Target, bacterial large ribosomal subunit protein uL5: MADAYTPRFRKLYDETIVKAMTEKFGYKNHMEVPKITKIVLNMGVGEATQDKKKVEQAALEMTKIAGQKAVITKAKKSIAQFKLREGMPIGAKVTLRRERMYEFLDRFVTIALPRVRDFRGLNPKSFDGRGNYATGLKEQLIFPEISYDSVDKIRGMDVIVATTAKTDDEARELLRLFGFPFPADNEDQKQAA

Starting design, a 63-residue minibinder: MVEEILKKYMKTVEEYVKQGKSYGELMEKIGLNPEDFSKMSFDEREEFYMLLNVIYEMLKEEQ

Structure prediction before any mutation:
């Protein structure tokens, strides 16, 4: 059956962002316009060596945040100085694509980031030179899906955004148009007085 | 390769934990270094970030 539902941020991309990107960078073909391909969420569990149930709890929290079942990440190699053994559960991961990706992205920029204490914007330099972005979050509590009363421990996490952009400048503008709050740089601040 | 790159940053991780800085601040400092990250696949970068987070949290637990 036909389903007409389209996430708000997918509509934003199709209706507004493609045009804005084309105007700024001069793309000749619609297919050249960068897009977000996936978002990866990671949460590491520091007490994994002592209490493996904490990894399962983190996975449940990540599932709530993402709206998709999280996968438990296992250590690929032993790292003796941190008591990590190959195969040991160490954290939770979710990879979001398509509609769930856009729904998460909307909640992330619209609801979660504004809840960050003393938030000064995302770092505009945290790109990998290939159009991919990564940022670390202080606490999972910024997500509305997580109840303060149900959290046993505040945990940091990674949000990793993959794009098809060829350069960091293109990726940065793409993410800015989606609402990523990069700090503004404004030469005309003196005239505001 | 991931382990080698991670070892480069271990002093910074230890300093940030001792100073009481957040994981978000650590990621902002380490961020992405094009020299290191141009050598890694996307999957290797994912592994790097997971290990960085786990190690940060483990060191924080030890305080």
């Amino acid at each position: 059956m036909a389903d007409a539902y389209t996430p708000r941020f997918r509509k934003l991309y199709d209706e507004t962002i493609v045009k804005a990107m084309t105007e700024k960078f001069g793309y000749k073909n619609h297919m050249e316009v960068p897009k977000i391909t996936k978002i990866v969420l990671n949460m590491g569990v520091g007490e994994a060596t002592q209490d493996k149930k904490k990894v399962e709890q983190a996975a449940l929290e990540m599932t709530k945040i993402a709206g998709q079942k999280a996968v438990i990440t296992k250590a690929k190699k032993s790292i003796a100085q941190f008591k990590l053994r190959e195969g040991m559960p160490i954290g939770a991961k979710v990879t979001l694509r398509r509609e769930r990706m856009y729904e998460f992205l909307d909640r992330f920029v619209t609801i979660a980031l504004p809840r960050v204490r003393d938030f000064r914007g995302l770092n505009p330099k945290s790109f990998d030179g290939r159009g991919n972005y990564a940022t670390g979050l202080k606490e999972q509590l910024i997500f509305p899906e997580i109840s303060y009363d149900s959290v046993d421990k505040i945990r940091g996490m990674d949000v990793i955004v993959a794009t098809t952009a060829k350069t960091d400048d293109e990726a940065r503008e793409l993410l800015r148009l989606f609402g990523f709050p990069f700090p503004a740089d404004n030469e005309d601040q003196k005239q505001a007085a | 390769m991931v382990e080698e790159i991670l070892k480069k940053y271990m002093k910074t991780v230890e300093e940030y934990v001792k100073q009481g800085k957040s994981y978000g601040e650590l990621m902002e400092k380490i961020g992405l270094n094009p020299e290191d990250f141009s050598k890694m696949s996307f999957d290797e970068r994912e592994e790097f970030y997971m290990l960085l987070n786990v190690i940060y949290e483990m060191l924080k637990e030890e305080q």

The site spanned a sheet of uL5 and the loops around it. The binder's long helix 4 lay across the strands, with F42 against target K38, V40, N132, I160 and A162, and Y49 against target A134 and I160. From helix 2, Y23 hydrogen-bonded to target D158 and M27 covered target residues 134–136. Off to one side, binder M10, I55 and M58 gathered around the target's loop residue F82.

All structures and binding changes here were computed, not measured.

## Mutant 1: L32→S

With L32→S, the modelled interaction got stronger. The leucine in helix 2 had only grazed target S126, whereas serine hydrogen-bonded to target N123. A small polar group may suit this polar loop, though the gain could also have come from elsewhere: binder L6 and K7 reached target F82 and Q81, and binder E62 paired with target K83. This became the best design so far.

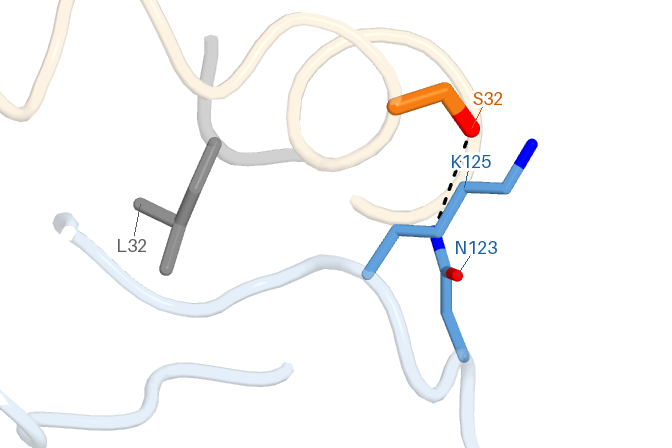
L32→S near target N123 and K125, with the old binder laid onto the new pose; the old side chain is gray, the new one orange and the target's residues blue. These views use one predicted model apiece and draw its polar contacts as dashes; the text follows the consensus of the predictions, so the two can differ.

## Mutant 2: Y49→T + N53→Q

Y49→T + N53→Q left predicted binding about the same. In helix 4, threonine gave up the tyrosine's packing on target A134, D158 and I160 but hydrogen-bonded to target N42. Glutamine kept the bond to the backbone of target G156 and added one to G44. These gains may have offset the lost packing, which included helix 1 contacts with target I79, Q81 and F82. Neither swap was kept.

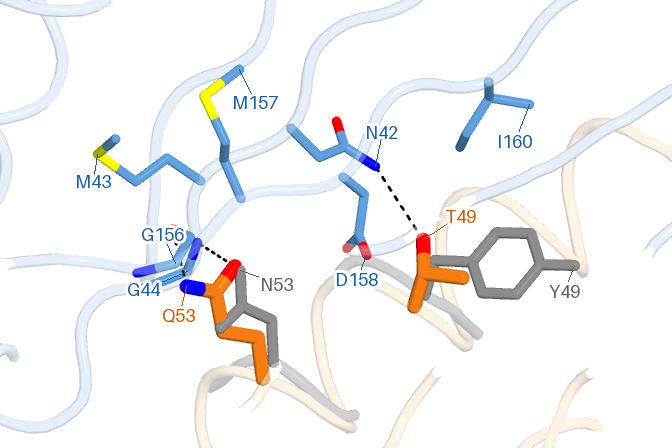
Y49→T + N53→Q with target N42, M43, G44, G156, D158 and I160.

## Mutant 3: F42→L + R45→L

F42→L + R45→L was expected to reduce affinity sharply. No reliable pose emerged, so there were no new contacts to read. The pair removed both the ring lying on the target's sheet and helix 4's salt bridge to target D128. Losing two holds at once may have been too much, but the blame could not be divided. Both were discarded.

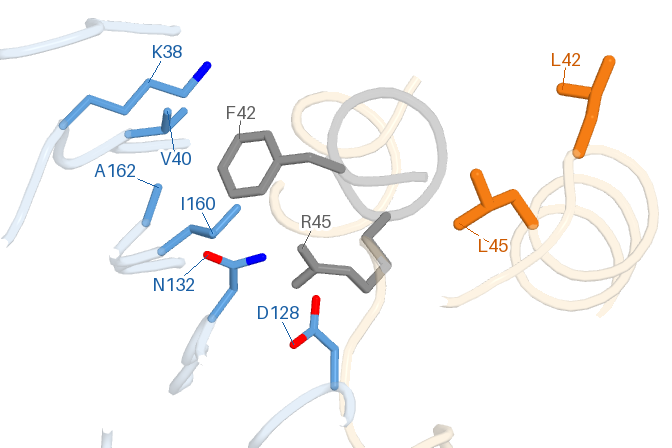
F42→L + R45→L laid onto the earlier pose, beside target K38, V40, D128, N132, I160 and A162.

## Mutant 4: E61→M

E61→M made no real difference to the score. Near the end of helix 4, the glutamate had paired with target K153 while sitting close to the like-charged target E47. Methionine packed on target G46 and E47, and binder E57 took over the salt bridge, plausibly evening things out. E61 stayed.

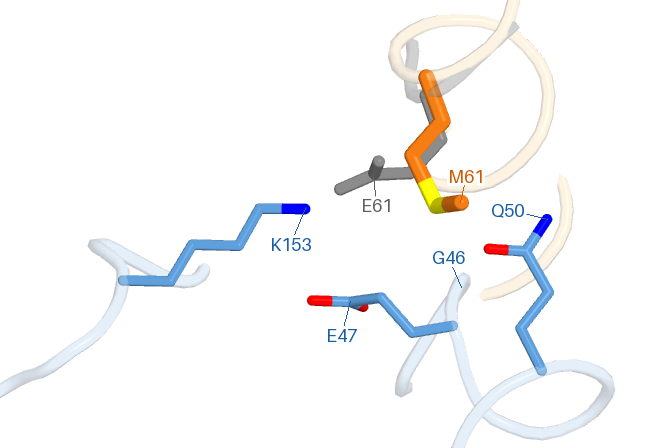
E61→M among target G46, E47, Q50 and K153.

## Mutant 5: S38→L

Expected affinity held steady with S38→L. This helix 3 residue hydrogen-bonded to target R130 through its backbone, which leucine did equally well. The larger side chain found no new contact and was not adopted.

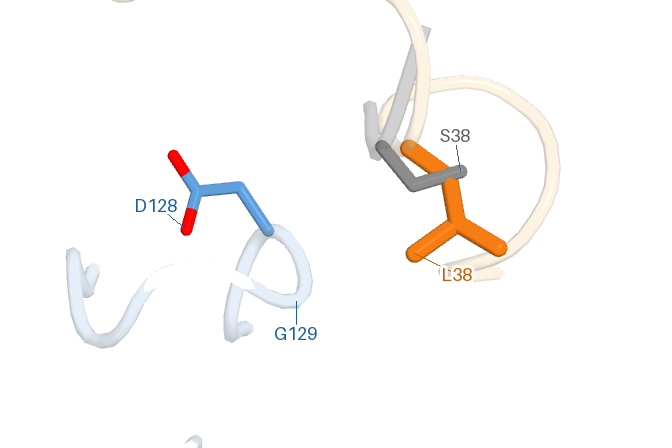
S38→L beside target D128 and G129.

## Mutant 6: K7→A

K7→A was neither superior nor inferior by the score. The helix 1 lysine had rested on target Q81, and alanine made no lasting contact, suggesting that this touch was worth little. K7 remained.

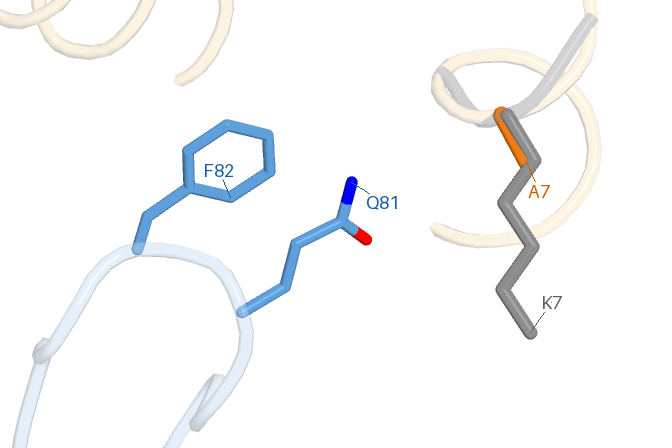
K7→A next to target Q81 and F82.

## Mutant 7: P34→E + I55→P

The P34→E + I55→P mutant was expected to be a far weaker binder. In helix 3, P34 had just brushed target K125 and F127, and glutamate brought a negative charge close to target D168. P55 still touched target F82, but proline lacks the backbone NH that a helix needs and may have strained helix 4. Helix 1 also lost contacts. Either swap could have been responsible, and both were dropped.

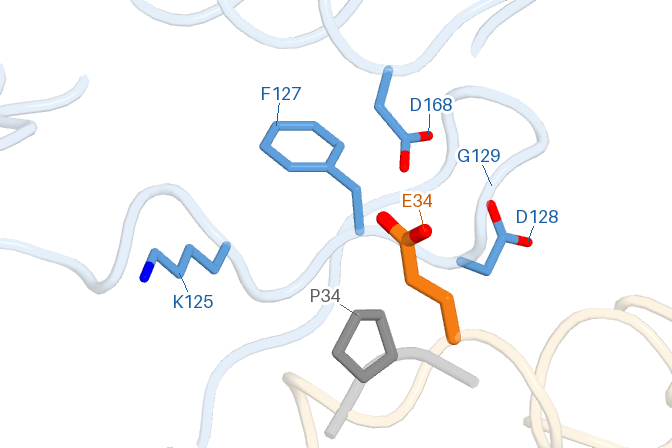
P34→E with target K125, F127, D128, G129 and D168.

## Mutant 8: K39→V + Y49→D

For K39→V + Y49→D, the modelled interaction was essentially unchanged. The helix 3 lysine had hardly touched target R130, so valine had little to lose. Aspartate still packed on target I160 but sat near the like-charged target D158, and binder R45 lost its salt bridge. The contacts did not explain why this was tolerated. The pair was not kept.

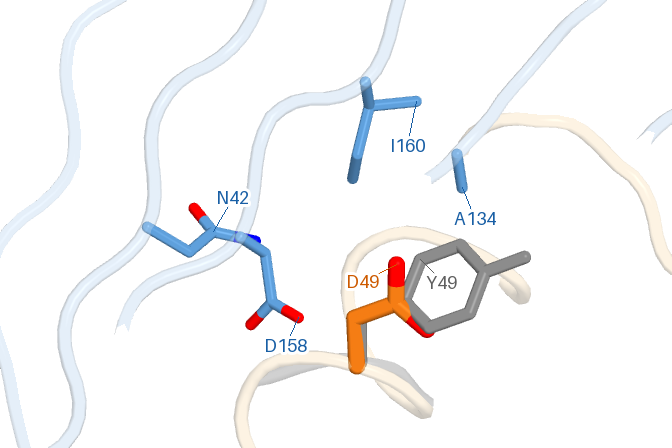
Y49→D facing target N42, A134, D158 and I160.

## Mutant 9: M10→E

M10→E did not appreciably shift predicted binding. Like methionine, glutamate packed on target F82, and it added packing and a hydrogen bond with target Q81. Contacts elsewhere came and went, perhaps cancelling the benefit. Helix 1 evidently had room for a polar group here, but M10 stayed.

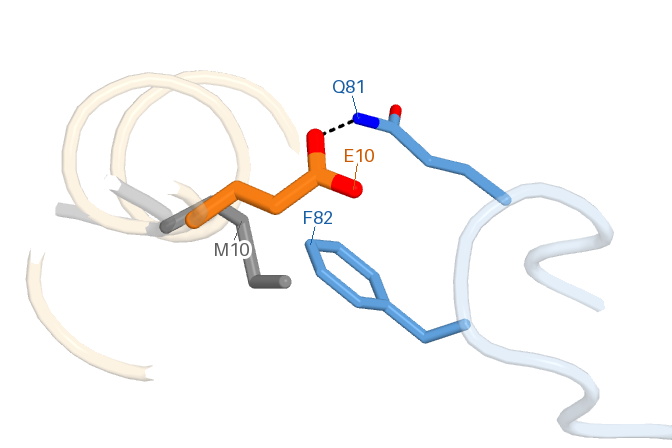
M10→E against target Q81 and F82.

## Mutant 10: F42→H

The score was about level after F42→H. Histidine surrendered the phenylalanine's broad packing and only skimmed target N132 and A162, while binder E46 gained a salt bridge to target K38. That may have compensated, or the packing mattered less than its extent suggested. F42 was retained.

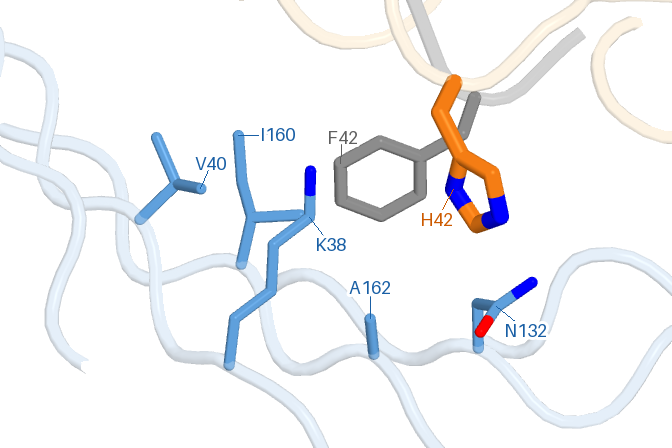
F42→H over target K38, V40, N132, I160 and A162.

## Mutant 11: G31→S + R45→N

G31→S + R45→N was predicted to boost binding. In helix 2, glycine had made only glancing contacts, while serine packed on target S126 and hydrogen-bonded to it. Asparagine gave up the salt bridge to target D128 and scarcely reached the target. The serine's new bond was a plausible source of the gain, though the swaps were not separated. Both entered the best design so far.

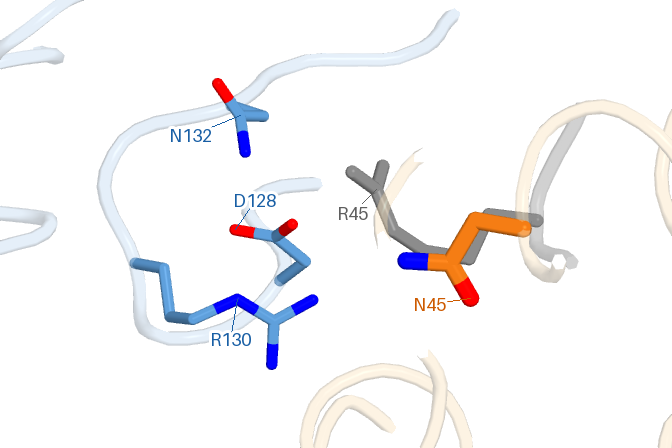
R45→N near target D128, R130 and N132.

## Mutant 12: S31→G + S32→L

Restoring the original helix 2 residues with S31→G + S32→L made the modelled interaction weaker. Glycine lost its hold on target S126, and leucine lost the hydrogen bond to target N123. The leucine did pack widely, on target S126, F127, D128, Y133 and A134, and its backbone bonded to S126. That apparently did not make up for the two polar side chains, so both serines stayed.

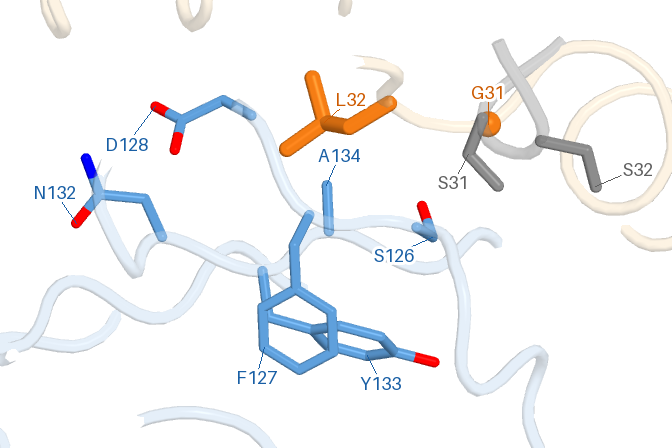
S31→G + S32→L with target S126, F127, D128, Y133 and A134, the old binder laid onto the new pose.

## Mutant 13: M10→L + M27→I

M10→L + M27→I proved inferior by the score. Leucine packed on target F82 as methionine had. Isoleucine kept target T135 and G136 but lost A134, perhaps because a shorter, branched side chain lay less well along the strand. The cost could not be pinned on one swap, and neither was carried forward.

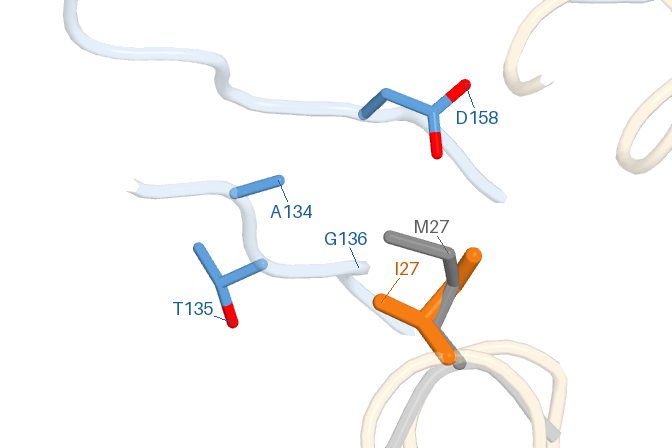
M27→I along target A134, T135, G136 and D158.

## Mutant 14: M10→Q + S31→K

M10→Q + S31→K was expected to enhance affinity. Glutamine stayed on target F82 while packing on and hydrogen-bonding to target Q81. Lysine packed on target S126 and bonded to its backbone, although binder S32 lost its bond to target N123. Glutamate at position 10 had made similar contacts without a gain, so either glutamine's neutrality or the lysine may have mattered. This became the best design so far.

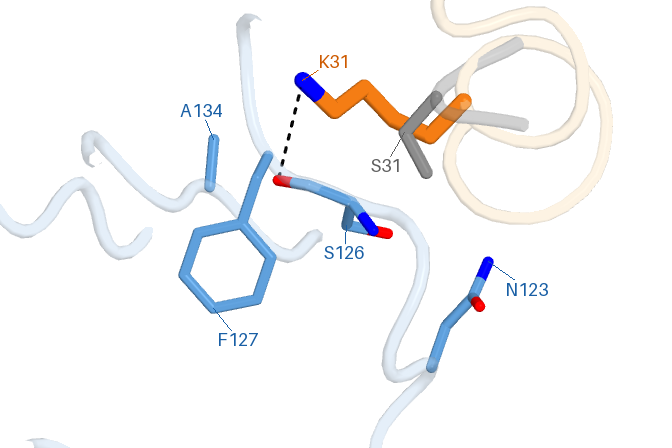
S31→K beside target N123, S126, F127 and A134.

## Mutant 15: L6→E

L6→E was predicted to diminish binding greatly. The helix 1 leucine had packed on target F82, whereas glutamate formed a salt bridge with target K77, and neighbouring binder residues lost packing on target I79 and Q81. Mutant 2 had shed similar contacts harmlessly, so the trouble may have been placing a charge in a hydrophobic spot. L6 stayed.

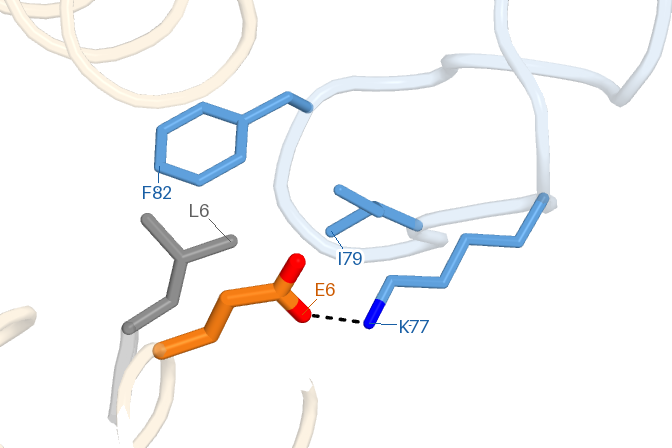
L6→E with target K77, I79 and F82.

## What uL5 wants from a binder

The best design overall was mutant 14, carrying M10→Q + G31→K + L32→S + R45→N relative to the start. It was far superior to the starting design by the score, and its interface was predicted with confidence.

Final sequence: MVEEILKKYQKTVEEYVKQGKSYGELMEKIKSNPEDFSKMSFDENEEFYMLLNVIYEMLKEEQ

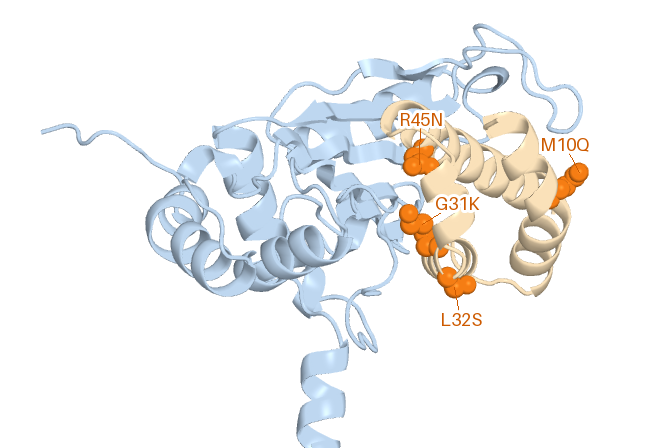
The final complex, with the target pale blue, the binder pale orange and the side chains that differ from the start as orange spheres.

The predictions favored a binder that covers the sheet and holds the loops beside it. Binder Y23, M27, F42, Y49 and M50 supplied the central packing, although positions 42 and 49 tolerated polar replacements. Hydrogen bonds from binder Y23 and N53 to target D158, and a salt bridge from binder E46 to target K93, completed the centre, but Y23, E46 and M50 were never varied.

At the target's N123–S126 loop, the model preferred polar side chains at binder positions 31 and 32. Around target F82, the favored arrangement was hydrophobic L6 and I55, with a glutamine at position 10 that also reached target Q81. Binder positions 7, 38 and 61 were indifferent to the swaps tried, and the arginine at 45 was dispensable.

The predictions argued most directly against glutamate at binder position 6. They also disfavored three pairs whose members were not tested alone: leucines at 42 and 45, glutamate at 34 with a mid-helix proline at 55, and, less severely, leucine at 10 with isoleucine at 27.